# Side-chain substitutions in a minibinder against HPr

The target was the bacterial phosphocarrier protein HPr.

Target sequence: MQQVTLTLTNRVGLHARPAALFVQTAARFRSNITVRNVTRGTPPVNAKAILAVLTLGAEHGHVIEIAAEGPDEADAIATLKALVESRFGEDGG

Starting binder sequence: QPVASLSKAQVLRNAKVYIRKFMRELREDFPGGAEADALIAEMQRMIDDIDRMLRADGAALDGDAPPEVDPEEGAELLRAFIALKNQ

The two are predicted to dock like this:
């Protein structure tokens, strides 16, 4: 298992297009992937399920934790970390 | 008004408004994409579940929906919908 804690710096947080990109990216991996909103204290949810991710209420400035367990867990964490840090490509600017 | 003060039917109808808004955004941002099609299908299945729940209660499928649901309110509506579905 690998995990990373990140602060959302994109304007809308983990909603709309960023949420869709996050879920679609997570779905490319074989690993079990969860995400939780550390700032709000939510339990982890399936990062591959769009409705579950939308329930996190993860806004700009919130801290999230992504965890991956499986054959490609390192690649999954690295890729999702890069996606968040890039502000989902164009959303943050 | 707070999601906690909404009736079951209002929660379901307002959750549907938010889900439809999200589906429209996906179609606009990812036109013709196979990956977006899978998410849209998942969202459509949730709309179908909501409609079944509304019909079971004899409630209207749509109402005078609020014009907008922001992401925080949307997250709360989805949590309330999931709670109702699990009853």

All structures and binding outcomes described here were computed, and none was measured.

## Contacts along the three binder helices

The first step was A75->V in binder helix 3, where alanine rested against target T55. The mutation yielded a looser predicted binder than the starting sequence, which remained the working design. Valine reached target T55 and G57, but binder P71 lost target H15, suggesting that the branched side chain displaced the helix.

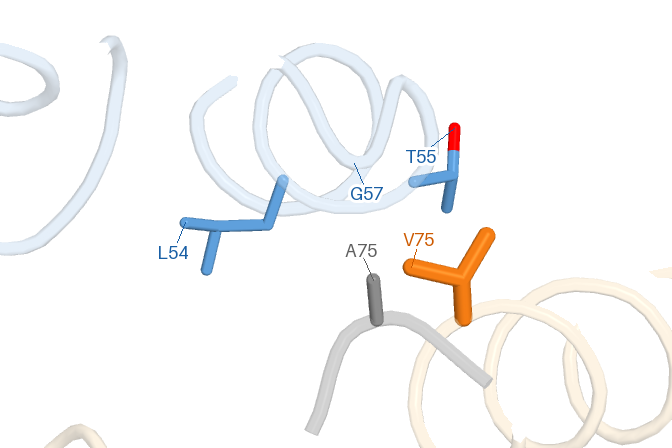
A75->V near target L54, T55 and G57, with the old side chain gray, the new one orange and target residues blue. In every panel, a dashed line is a polar contact in that particular model; only those that persist from model to model count as bonds in the text.

In binder helix 1, D29->L replaced an aspartate lying against target R17. As a variant of the working design, it was a weaker predicted binder. Leucine still met R17, but binder F30 lost that contact and binder M43 lost target L51. An acidic side chain probably suited the arginine better.

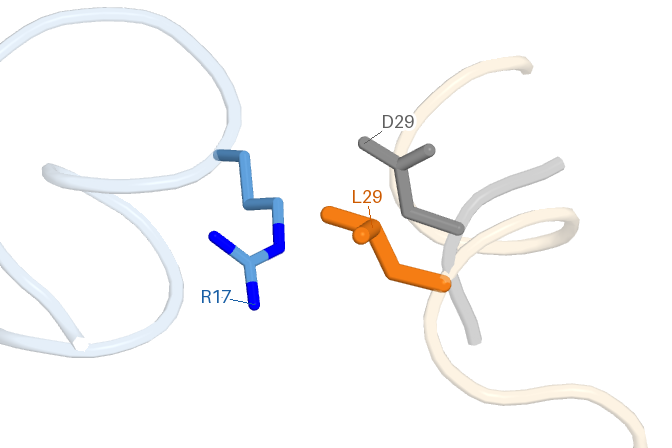
D29->L beside target R17.

E35->H changed a helix 2 glutamate that touched target Q24, hydrogen-bonded to it through the binder backbone and formed a salt bridge with target R28. Predicted affinity was maintained, and glutamate was retained. Histidine stayed against Q24 and bonded to the target backbone at A20 and Q24, perhaps offsetting the loss of the salt bridge and of binder L39's contact with Q24.

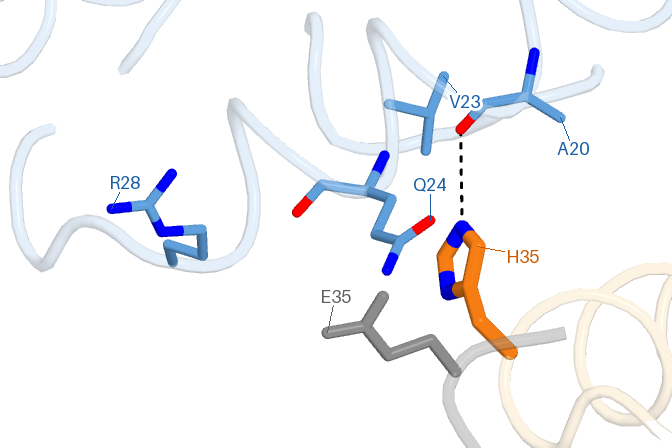
E35->H with target A20, V23, Q24 and R28.

## Helix 3 and the surface around target T55

R79->H removed an arginine that lay against target T55 and hydrogen-bonded to its backbone, close to the like charge of target R40. In modelled binding, the variant was impaired. Histidine only grazed T55, and although binder I82 gained target L51, the lost hold on T55 apparently mattered more.

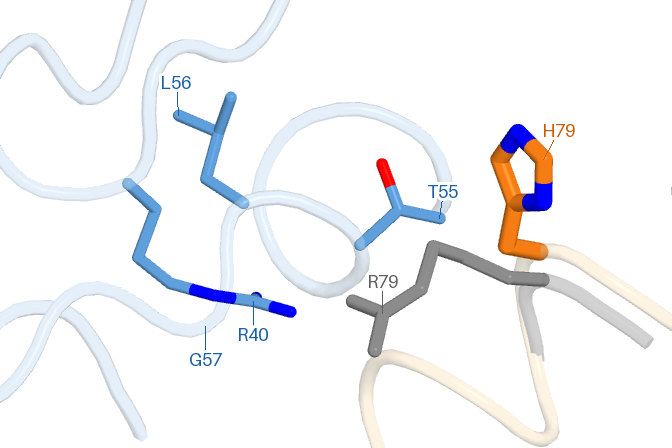
R79->H with target R40, T55, L56 and G57.

L78->M altered a leucine seated on target L51 and L54. The target was predicted to find this variant a looser partner. Methionine kept L51 but exchanged L54 for T55, while binder I82 gained L51 and binder M43 lost it. Branched leucine probably fitted this hydrophobic patch better than flexible methionine.

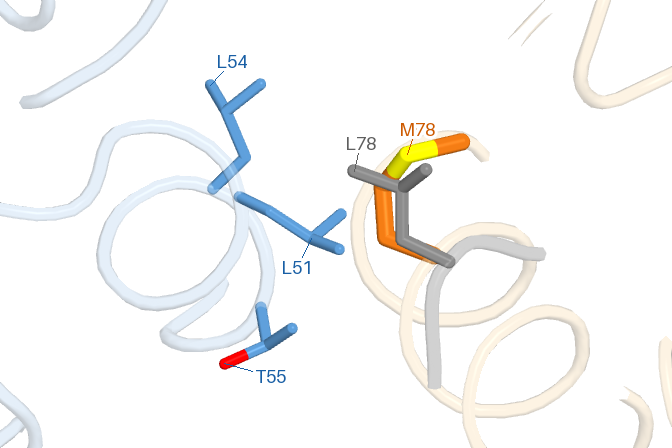
L78->M with target L51, L54 and T55.

P71->T, at a proline touching target H15, yielded a predicted binder equivalent to the working design and was not adopted. Threonine kept H15 and added target E59, while binder M43 lost target L51. The gain and loss may have cancelled.

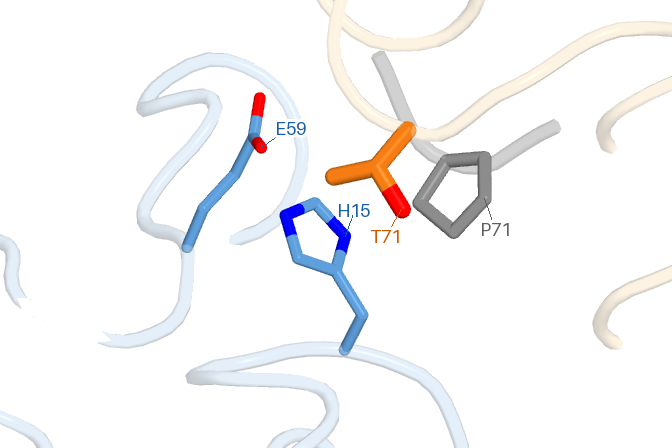
P71->T with target H15 and E59.

E72->A shortened a glutamate that only brushed target E59. The variant was an equally effective binder in the prediction and was set aside. Alanine's contact with E59 was just as marginal, suggesting little role for this position. Elsewhere, binder I82 gained target L51 as binder M43 lost it.

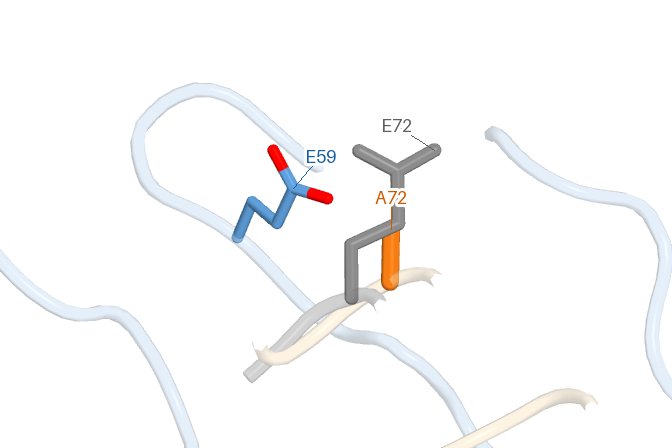
E72->A beside target E59.

E72->W put a large aromatic ring at the same peripheral site. Computed affinity was maintained, and glutamate again stayed. Tryptophan leaned on target R40, and binder R79 was no longer close to that like charge, but neither change brought an evident net benefit.

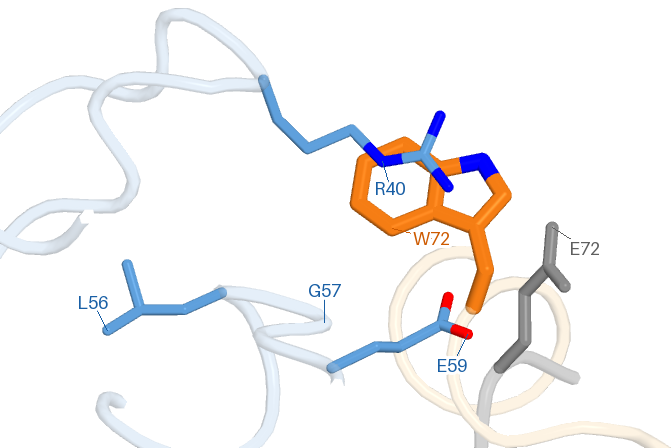
E72->W with target R40, L56, G57 and E59.

## Helices 1 and 2 around target I50

F22->L reduced a helix 1 side chain that spanned target A16, I50 and L54. Predicted binding was impaired. Leucine held only L54, so the reach of the aromatic ring was probably needed to cover this nonpolar surface.

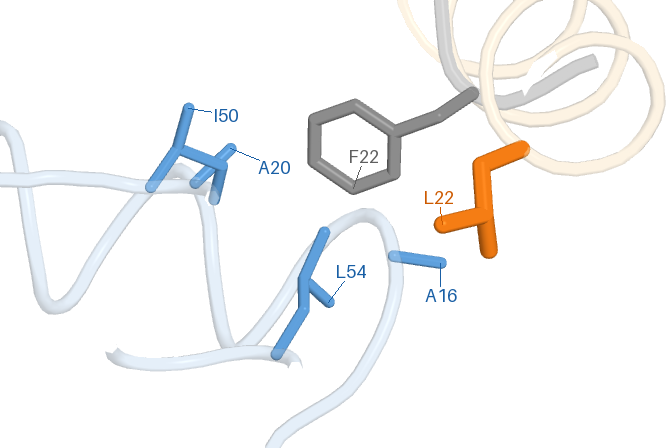
F22->L with target A16, A20, I50 and L54.

E42->W replaced a helix 2 glutamate resting on target I50. The variant was predicted to be a far looser partner. It could not be placed reliably on the target, so its contacts were unknown. Crowding by the bulky ring was one possible cause.

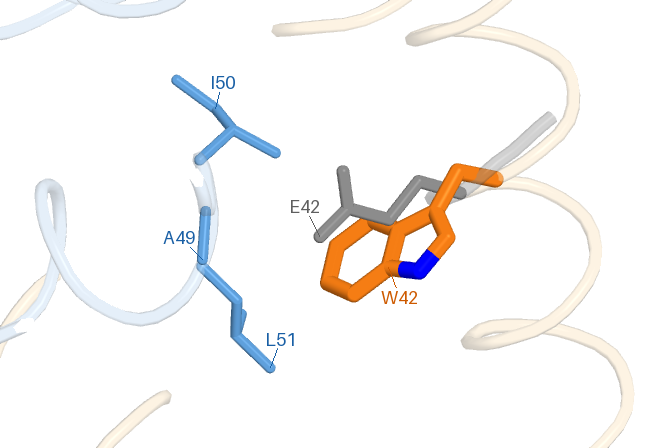
E42->W with target A49, I50 and L51.

## Helix 3 beside target L51 and T55

R79->I exchanged the arginine bonded to the backbone of target T55 for a branched hydrophobic residue. This yielded a looser predicted binder. Isoleucine still lay against T55, but its side chain could not form the hydrogen bond, implying that contact alone was insufficient.

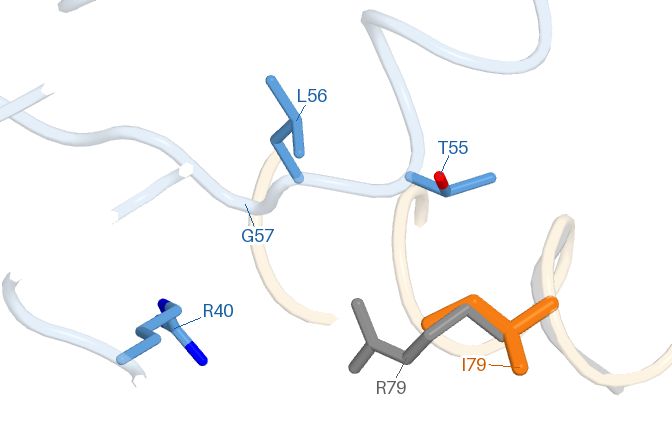
R79->I with target R40, T55, L56 and G57.

R79->Y substituted an aromatic ring for the same arginine at target T55. The variant was a weaker predicted binder than the working design. Tyrosine scarcely reached T55, while binder I82 gained target L51 and binder M43 lost it. Histidine, isoleucine and tyrosine all lacked the backbone hydrogen bond, the likeliest common explanation.

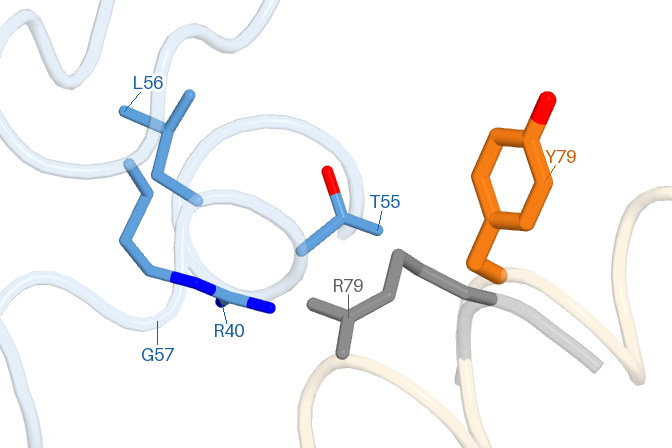
R79->Y with target R40, T55, L56 and G57.

I82->F enlarged a residue that made only glancing contact with target T55. Predicted affinity increased, and the variant became the working design. Phenylalanine settled on target L51 and T55, binder I19 gained L51, and binder E42 formed a hydrogen bond to the backbone of target I50. The longer ring probably covered surface that isoleucine reached only inconsistently.

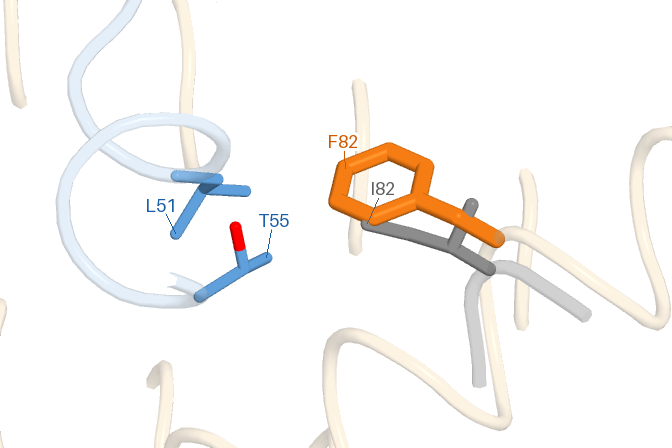
I82->F with target L51 and T55.

## The rim of the interface

E28->R reversed the charge of a binder helix 1 residue that had no persistent target contact. Modelled binding improved, and the mutation joined F82 in the working design. Arginine likewise found no lasting partner, while binder E35 lost its backbone hydrogen bond to target Q24 and binder E42 no longer nestled against target I50, though their hydrogen bond remained. These contacts did not explain the gain.

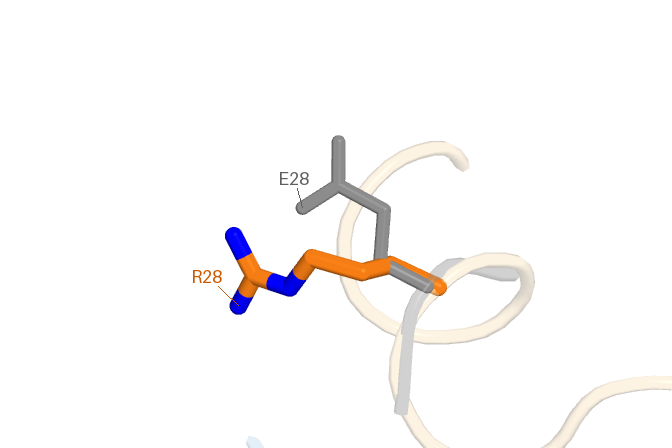
E28->R on the binder, with no target residue close enough to be drawn.

Y18->E replaced a helix 1 tyrosine that lightly touched target H15 and L54. The target was predicted to find this variant a far looser partner than the working design. Glutamate only skimmed H15, binder L78 lost target L51, and binder E72 gained target R40. The ring may have supported the neighbouring hydrophobic contacts, or a charge may have been poorly tolerated beside them.

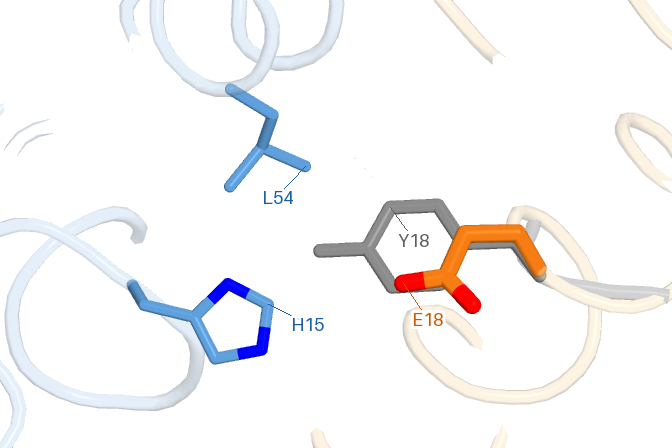
Y18->E with target H15 and L54.

E72->A was then applied to the working design carrying F82 and R28, again removing a glutamate at the fringe of target E59. This step yielded an equivalent predicted binder and was not carried forward. Alanine hardly engaged E59, consistent with a tolerant position in both backgrounds.

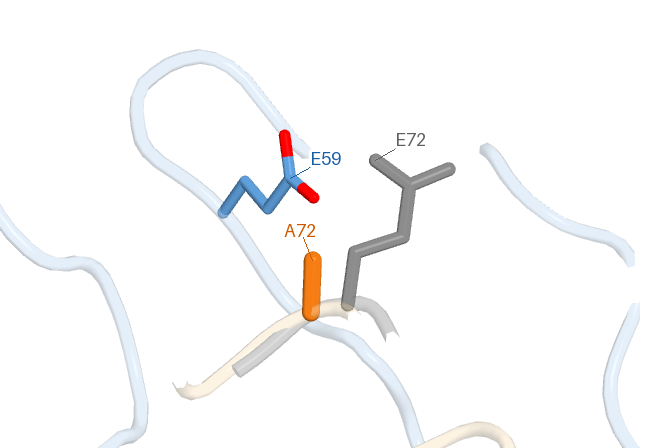
E72->A near target E59, in the binder carrying F82 and R28.

## The interface as a whole

The best design combined I82->F and E28->R. It was predicted to bind far better than the starting sequence, and its interface was modelled with confidence.

Final binder sequence: QPVASLSKAQVLRNAKVYIRKFMRELRRDFPGGAEADALIAEMQRMIDDIDRMLRADGAALDGDAPPEVDPEEGAELLRAFFALKNQ

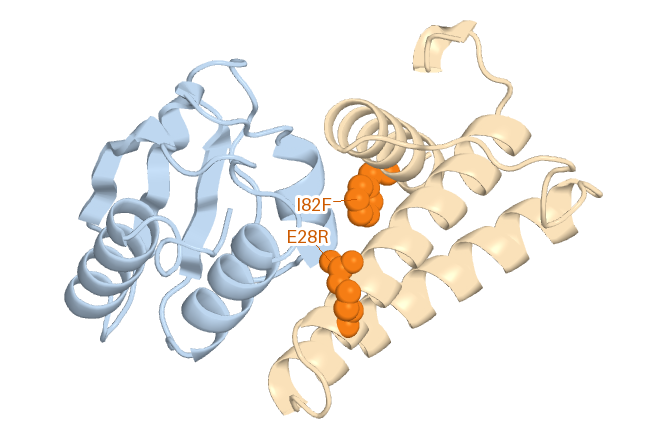
The final complex, with the target pale blue, the binder pale orange and the side chains introduced by I82->F and E28->R as orange spheres.

The predictions favored broad hydrophobic coverage of target I50, L51 and L54, supplied by binder I19, F22, L39, M43, M46, L78 and F82. Among the residues compared, phenylalanine was preferred at binder positions 22 and 82, leucine at 78, and the smaller alanine at 75 against target T55. Binder F30 extended the interface over target R17, A20 and L21.

Around this centre, the predictions favored an acidic residue at binder position 29 facing target R17, and arginine at binder position 79 to bond with the backbone of target T55. Arginine was also preferred at binder position 28, despite lacking a stable contact. Binder positions 35, 71 and 72 tolerated the substitutions tried without gaining from them.

The changes most strongly disfavored were tryptophan at binder position 42 and glutamate in place of binder Y18. The predictions also argued against shrinking binder F22, enlarging A75, exchanging L78 for methionine, or trading the charged side chains of D29 and R79 for hydrophobic ones.